The binder covered a surface made mostly of loops on a periplasmic protein from Campylobacter concisus, where hydrophobic side chains lay among glycines, polar residues and charged groups. It was a helical minibinder of 63 residues.

Target sequence: MDKFINSFNESKSLTRVDKGMWKDGDKGGGVDVNNKIYNILIEGTMENSKMGNGLLYLKENDDIILSITMVAGGFGSGAPQNGEYTVDTYRNRRKDKDYNPGMNIHGVGFSFNLNPQFKTERSLLRIHPDGNNKGTLGCIGVTGTQKELLEFEEIMKNLLKHKKSIHATINIKNNPNNSKPPKKLQ

Starting binder sequence: MKVEDFTDEQIKKALPIVKKKAEEMDEAGEFTDVKPETKEDKIHMLYMYMTAEQLIKLVEEME

Predicted starting complex, target first:
């Protein structure tokens, strides 16, 4: 696996944000998140019929401010469908009734809801650490060191204090789970 | 014993108990939307909600 800091080809000029922990305004980040547009881009390719691998990018006004590796699906329903989503609802998964071994690794446990903006029978999709065993039952599992996972968690938590949701696009090459009918109908 | 080596019978007995734990974890929900097709799917479902040590202990108590 390429380290995500070093995986940016032509975008290394932007690596200052990728190397440091982003924080809103005080301990929690930048100057004024309310005037900025945030988008998540999840890109990858299928390793098999159910598991995709790639990167999650967090963009601020089209600039990549964070990237982290991810596994899409792997078991159960397989990778999330390609398409448009919103991300909201942080949950701390480290303790009590919210603890879930599959959403914890390196002492880091969290989830964010991943909401399809298209009609689907799939529900309860989330972004969480890819814990316990590689792969998920149908969610996006972010991967990395403890530091990388803590950075992702903190940045997302702070953004969601100021934004009701963050728009996300999933685009996994060769994904059998698409939001549109197959083109072969032609 | 490893969780990956559980028999179909052990998995069949363990899954309802893991489902009950998932329901106790509030909005864990993945069981309601997930239709496991393979042994590997079922084993991964066990791992979502219990550690290997918990699962091995569970199966040993059933024997």
């Amino acid at each position: 696996m390429d380290k995500f800091i070093n995986s940016f080809n032509e975008s290394k000029s932007l690596t200052r944000v990728d190397k440091g922990m982003w924080k809103d305004g005080d301990k929690g980040g930048g100057v004024d998140v309310n005037n900025k547009i945030y988008n998540i881009l999840i890109e990858g390719t299928m390793e098999n019929s159910k598991m995709g691998n790639g990167l999650l990018y967090l963009k601020e006004n089209d600039d990549i401010i964070l990237s982290i590796t991810m596994v899409a699906g792997g078991f159960g329903s397989g990778a999330p469908q390609n398409g448009e989503y919103t991300v909201d609802t942080y949950r701390n998964r480290r303790k009590d009734k919210d603890y879930n071994p599959g959403m914890n690794i390196h002492g880091v446990g969290f989830s964010f809801n991943l909401n399809p903006q298209f009609k689907t029978e799939r529900s309860l999709l989330r972004i969480h650490p890819d814990g316990n065993n590689k792969g998920t039952l149908g969610c996006i599992g972010v991967t990395g060191t403890q530091k990388e996972l803590l950075e992702f968690e903190e940045i997302m938590k702070n953004l969601l204090k100021h934004k009701k949701s963050i728009h996300a696009t999933i685009n996994i090459k060769n994904n059998p789970n698409n939001s549109k009918p197959p083109k072969k109908l032609q | 014993m490893k969780v990956e080596d559980f028999t179909d019978e052990q998995i069949k007995k363990a899954l309802p108990i893991v489902k009950k734990k998932a329901e106790e974890m509030d909005e864990a929900g993945e069981f309601t939307d997930v239709k496991p097709e393979t042994k590997e799917d079922k084993i991964h479902m066990l791992y979502m909600y219990m550690t290997a040590e918990q699962l091995i202990k569970l199966v040993e108590e059933m024997e």

All structures and outcomes described here were predicted by computation, and none was checked by experiment.

In the starting design, the binder's third helix supplied much of the interface. Its His44 lay against target Phe75, Asn133, Thr136 and Leu137 and hydrogen-bonded to the backbone of Gly135. Each trial was made from the best design so far and compared with it, and every change refers to the binder.

Trial 1 combined Pro36→Leu, at a loop position with no steady target contact, with Met48→Gln in the third helix. Met48 had rested against target Gly102, Met103 and Leu137, sharing a backbone hydrogen bond with Gly102. The variant outperformed the start by a wide margin in silico, and both changes were carried forward. Gln48 kept the Gly102 and Leu137 contacts and added a hydrogen bond to target Asn100. Leu36 only grazed Leu137, but the neighbouring binder Lys35 gained a backbone hydrogen bond to target Ser77. The new amide, a loop freed from proline, or both may have helped.

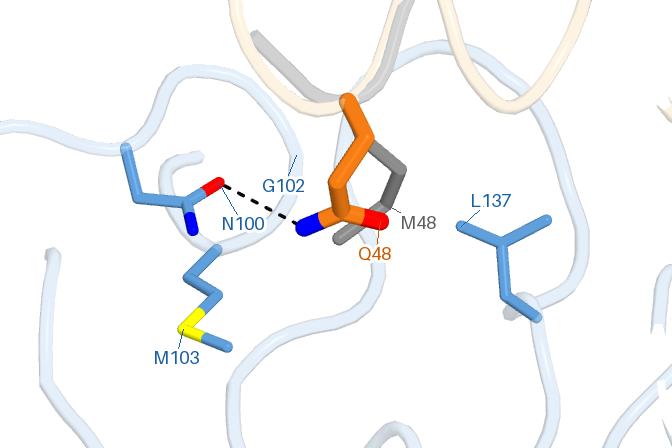
Met48→Gln, with the old side chain in gray, the new one in orange, and target Asn100, Gly102, Met103 and Leu137 in blue. Dashes in these pictures mark polar contacts in a single prediction; the discussion ignores those that don't recur across predictions.

Trial 2 made Met25→Gln in the first helix and Ala28→Val and Glu30→Met in the second. Met25 had touched target Tyr99 and Asn100, with its backbone bonded to Arg91; Ala28 had no steady contact, and Glu30 brushed target Leu124. Predicted affinity was higher, and this became the best design so far. Gln25 retained the Arg91 bond, lay against target Asp98, and hydrogen-bonded to Arg93, Asn100 and the backbones of Lys97 and Tyr99. Met30 settled against target Leu124 and Leu137, while Val28 remained unengaged. An amide among polar groups and a hydrophobic chain beside leucines both plausibly contributed.

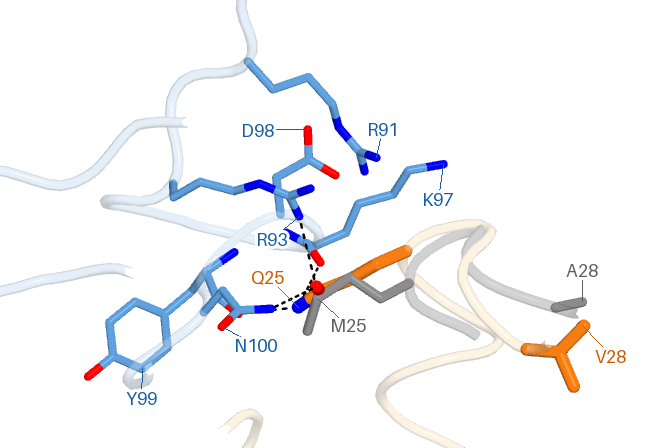
Met25→Gln and Ala28→Val, shown with target Arg91, Arg93 and Lys97 to Asn100.

Trial 3 introduced Gly29→Asp, Gln48→Thr and Met50→Leu. Gly29 and Met50 had lightly touched target Leu124 and Pro101, respectively, while Gln48 engaged Asn100, Gly102 and Leu137. The variant underperformed markedly in silico. Thr48 kept only the backbone bond to Gly102, Asp29 lay against Leu124, Leu50 still skimmed Pro101, and binder Met30 lost Leu137. Threonine was probably too short to reach Asn100, although a charge beside Leu124 may also have been costly.

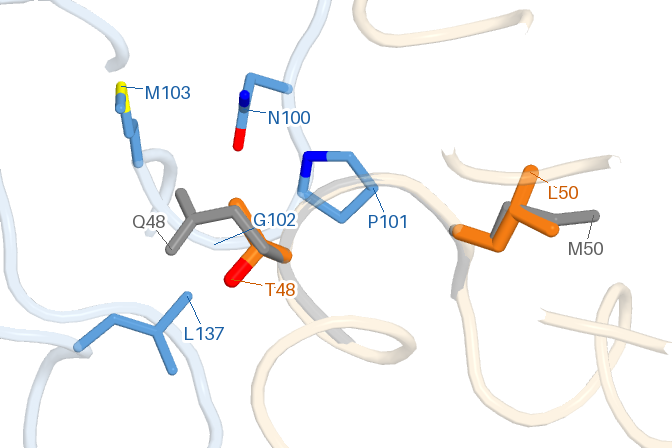
Gln48→Thr and Met50→Leu, with target Asn100 to Met103 and Leu137.

Trial 4 paired Gln25→Met with Lys35→Glu. Gln25 had hydrogen-bonded to target Arg93 and the loop from Lys97 to Asn100, and the Lys35 backbone to Ser77. Predicted affinity was much lower. Met25 retained the Arg91 backbone bond and touched Asn100, while Glu35 kept the Ser77 bond and reached target Pro182 and Lys183. Methionine's inability to replace the amide's hydrogen bonds was a likely cause, though the charge reversal was not tested separately.

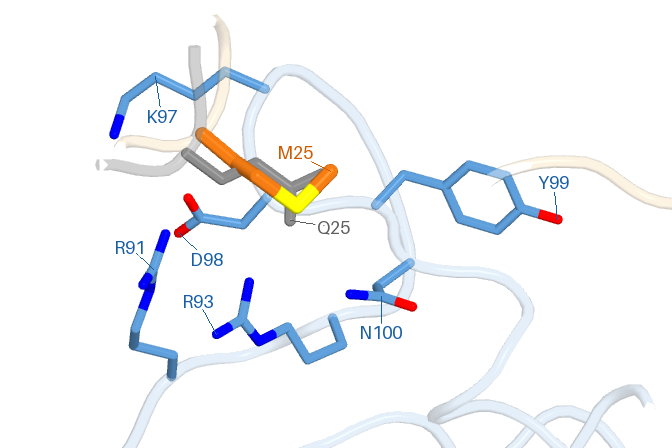
Gln25→Met, with target Arg91, Arg93 and Lys97 to Asn100.

In trial 5, Gln25→Asp and Gln48→Gly replaced the glutamines that hydrogen-bonded to target Asn100 from the first and third helices. In silico, the result fell far below the best design so far. Asp25 sat near the like charge of target Asp98, and Gly48 had only glancing contact with Asn100 and Pro101. Repulsion and lost hydrogen bonds probably outweighed new contacts from binder Glu27 and Asp33 to target Arg126 and Ser77, respectively.

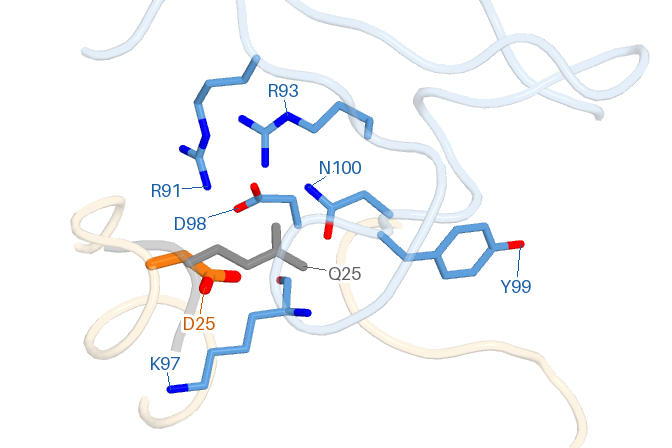
Gln25→Asp, with target residues including Arg93, Asp98 and Asn100.

Trial 6 joined Gln25→Lys, at the contact with target Arg93 and the Asn100 loop, to Asp33→Ser in the second helix, where the aspartate had hydrogen-bonded to target Ser123. Predicted affinity dropped sharply. Lys25 engaged only target Tyr99, and Ser33 merely brushed Ser77, Ser123 and Leu124. Binder Met30 lost target Leu137, although Gln48 gained packing against Asn100. Lysine's side chain donates hydrogen bonds but cannot accept one from arginine, which may explain part of the loss.

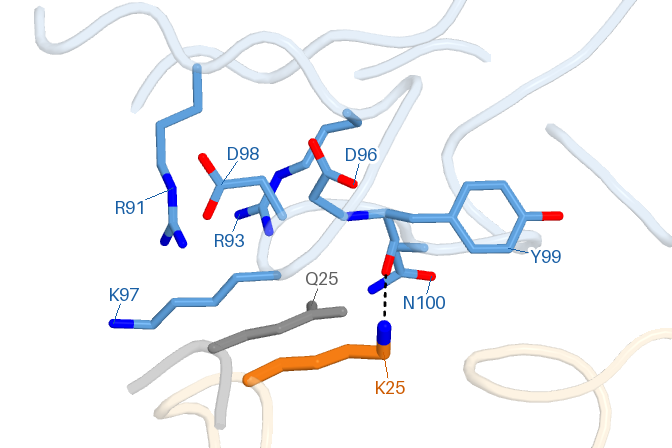
Gln25→Lys, with target Arg91, Arg93 and Asp96 to Asn100.

Trial 7 made Asp33→Ala and Val34→Pro. Asp33 had bonded to target Ser123, and Val34, in the following loop, had rested on Gly76 and Leu137. This variant underperformed in silico. Ala33 made a backbone hydrogen bond to target Ser77 but none to Ser123, Pro34 retained only Leu137, and binder Gln48 lost its contact with that leucine. Either the missing carboxylate or a stiffer loop could have been responsible.

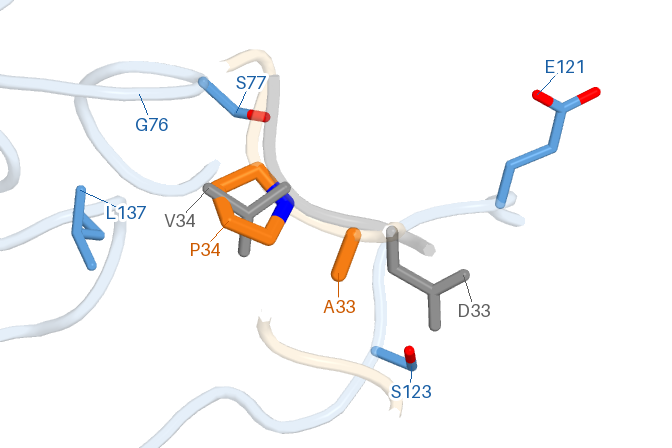
Asp33→Ala and Val34→Pro, with target Gly76, Ser77, Ser123 and Leu137.

Trial 8 combined Gln25→Met, Glu27→Leu and Lys35→His. Glu27, in the second helix, had formed salt bridges with target Arg91, Arg93 and Arg126, while Gln25 held the Asn100 loop and Lys35 bonded to Ser77. Predicted affinity was far lower. Met25 made only faint contacts, Leu27 lay against Asn100, and His35 preserved the Ser77 bond. Binder Met30 lost its leucine contacts, and Gln48 its hydrogen bond to Asn100. Removing the polar groups appeared to loosen the wider interface.

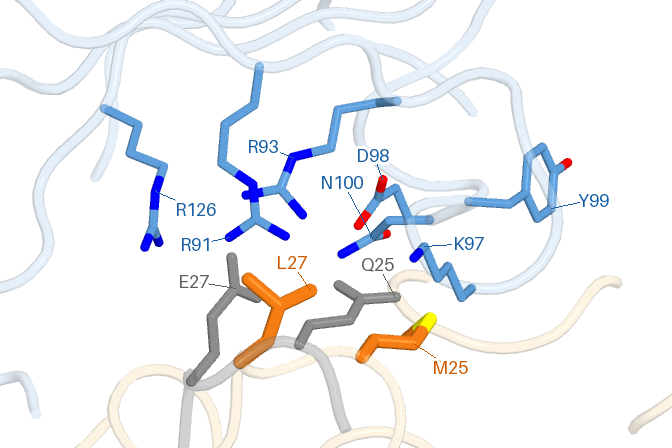
Gln25→Met and Glu27→Leu, with target Arg91, Arg93, Asn100 and Arg126.

Trial 9 applied Gln25→Leu and Glu27→Ile to the same residues that engaged the target's Asn100 loop and arginines. The variant greatly underperformed in silico. Its placement on the target could not be modelled reliably, so no new contacts could be assigned. Hydrophobic side chains presumably suited this charged, polar region poorly.

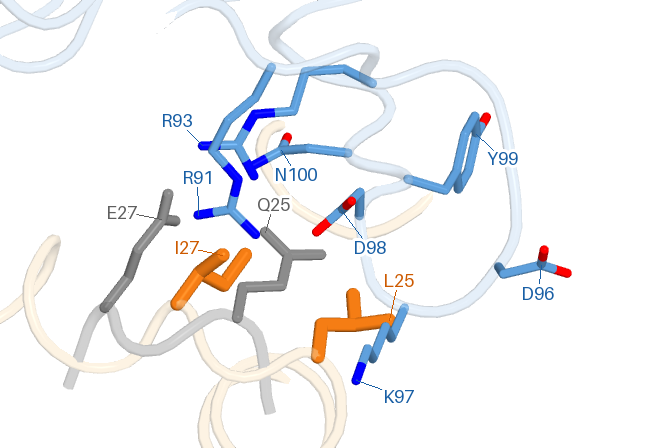
Gln25→Leu and Glu27→Ile, with target Arg91, Arg93 and Asp96 to Asn100.

Trial 10 made Glu27→Asp, at the salt bridges to the target arginines, and Thr51→Lys, at a loop residue touching target Pro101. Predicted affinity was essentially unchanged, and neither change was kept. Asp27 paired with Arg91 and Arg126 but not Arg93, and Lys51 still touched Pro101. Negative charge at position 27 therefore seemed to matter more than exact reach.

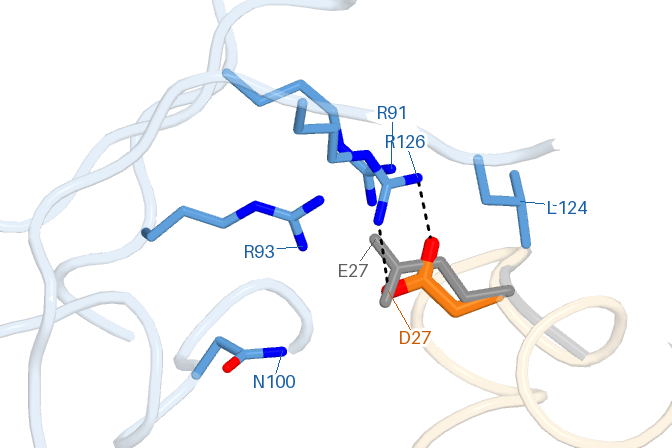
Glu27→Asp, with target Arg91, Arg93 and Arg126.

Trial 11 altered two loop residues through Glu4→Leu and Asp26→Leu. Glu4 had grazed target Asn133, and Asp26 had no steady partner. Predicted affinity was lower. Neither leucine made a lasting target contact, so the contacts did not explain the result. Less negative charge near a basic surface was one possibility.

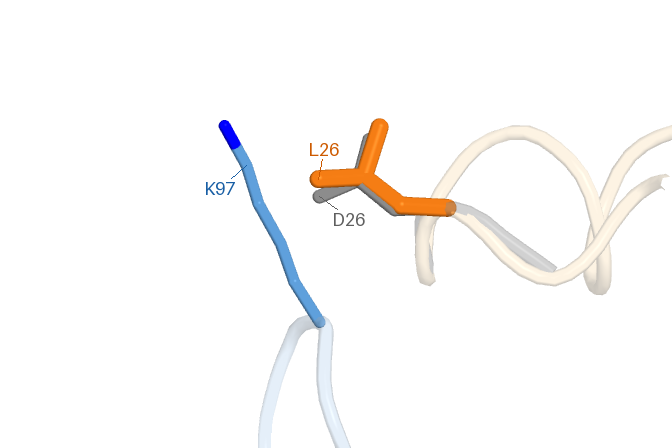
Asp26→Leu, with target Lys97.

Trial 12 introduced Lys35→Ala and Asp41→Ala. The Lys35 backbone had bonded to target Ser77, while Asp41, in the third helix, formed a salt bridge with target Lys50 and a hydrogen bond to the Gly76 backbone. The design underperformed by a large margin in silico. Ala35 only skimmed target Gly76 and Leu137, and Ala41 Phe75. Binder Asp33, Val34 and His44 also lost contacts, although Glu27 gained a hydrogen bond to target Asn100. Asp41 may have anchored this side of the interface, but its effect was not isolated.

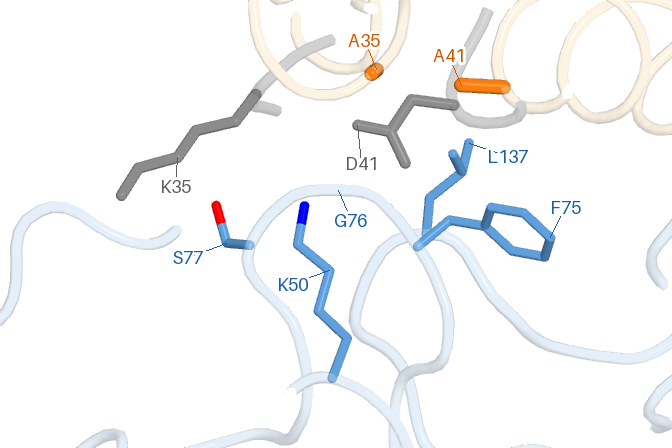
Lys35→Ala and Asp41→Ala, with target Lys50, Phe75, Gly76 and Ser77.

Trial 13 made Glu27→Phe and Gln48→Tyr, replacing the partner of the target arginines and a hydrogen-bond partner of Asn100. Much lower predicted affinity followed. Phe27 lay against target Met103 and Arg126. Tyr48 kept the Gly102 backbone bond, touched Asn100, Met103 and Leu137, and hydrogen-bonded to target His128. The added packing apparently could not offset the loss of the salt bridges, the Asn100 hydrogen bond and the bond from binder Gln25 to target Arg93.

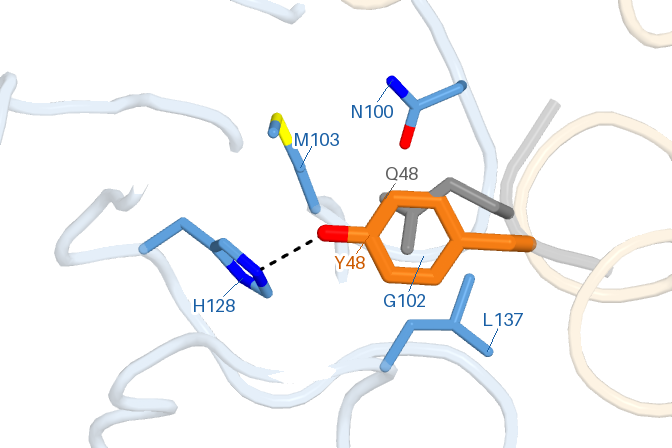
Gln48→Tyr, with target Asn100, Gly102, Met103, His128 and Leu137.

Trial 14 combined Asp33→Phe with Met45→Val in the third helix. The old residues had contacted target Ser123 and Leu137, respectively. In silico, the variant underperformed the best design so far. Phe33 rested against Ser123 and bonded through its backbone to target Ser77, Val45 kept Leu137, and binder Met30 lost target Leu124. As with serine and alanine at position 33, the missing hydrogen bond to Ser123 may have contributed.

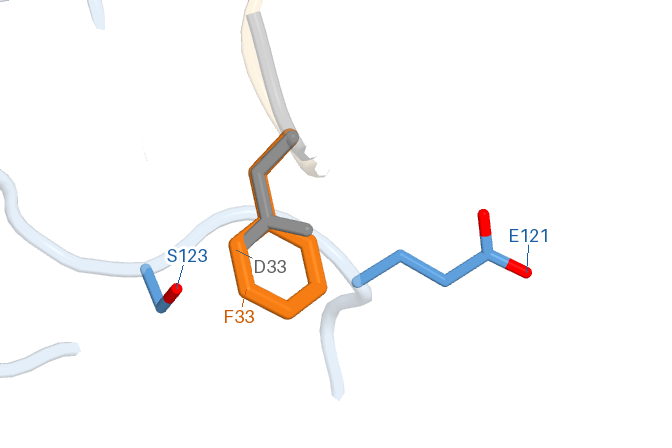
Asp33→Phe, with target Glu121 and Ser123.

Trial 15 paired Val28→Ala, at a position without steady target contact, with Tyr47→Lys in the third helix, where the ring had lain against target Asn133. The variant outperformed the best design so far in silico, and both changes were kept. Lys47 hydrogen-bonded to Asn133, while Ala28 remained unengaged. Binder Glu27 gained packing against target Arg126, and Gln48 against Asn100 and Gly102. The new hydrogen bond may have helped, as may alanine's greater preference for helices.

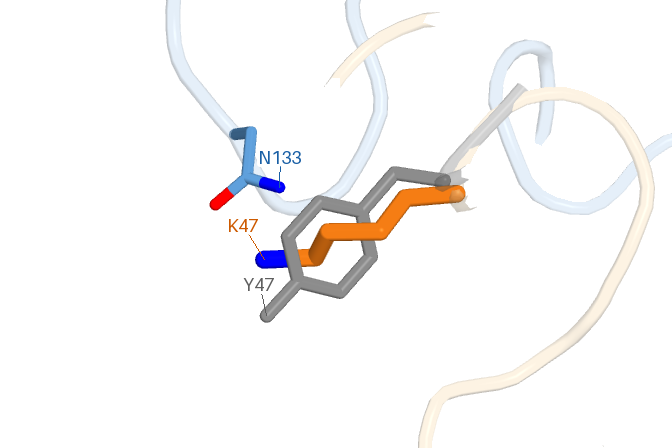
Tyr47→Lys, with target Asn133.

The design from trial 15 was the best overall, with much higher predicted affinity than the start. It carried Met25→Gln, Glu30→Met, Pro36→Leu, Tyr47→Lys and Met48→Gln, and its interface was modelled with confidence.

Final binder sequence: MKVEDFTDEQIKKALPIVKKKAEEQDEAGMFTDVKLETKEDKIHMLKQYMTAEQLIKLVEEME

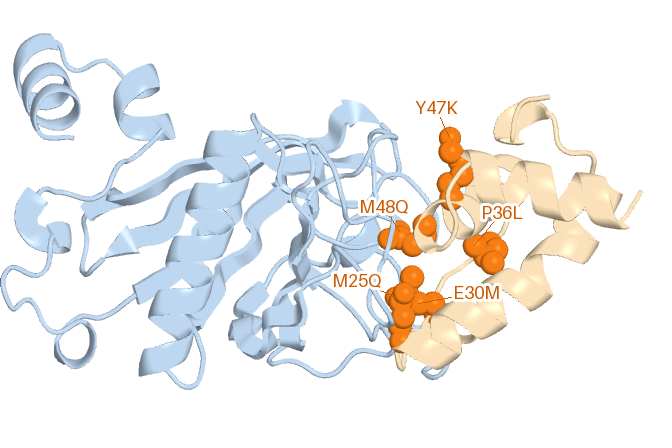
The final complex, with the target in pale blue, the binder in pale orange and side chains that differ from the start as orange spheres.

The predictions favored a binder that matched the target's polar groups around a hydrophobic patch, although changes always came in groups and individual roles remained inferences. Glutamine was favored at binder positions 25 and 48, both bonding to target Asn100, along with an acid at 27, either glutamate or aspartate, for the arginines. The better designs also kept Asp33 for target Ser123 and Asp41 for Lys50 and Gly76, and the best offered Lys47 to Asn133. Binder Met30, Val34, His44 and Met45 covered target Leu137, although His44 was never varied, and the backbone at 35 met Ser77 with several different side chains. The predictions disfavored designs with hydrophobic or charged residues at 25, hydrophobic residues at 27, short or aromatic residues at 48, proline at 34 or 36, or loss of the aspartate at 33 or 41.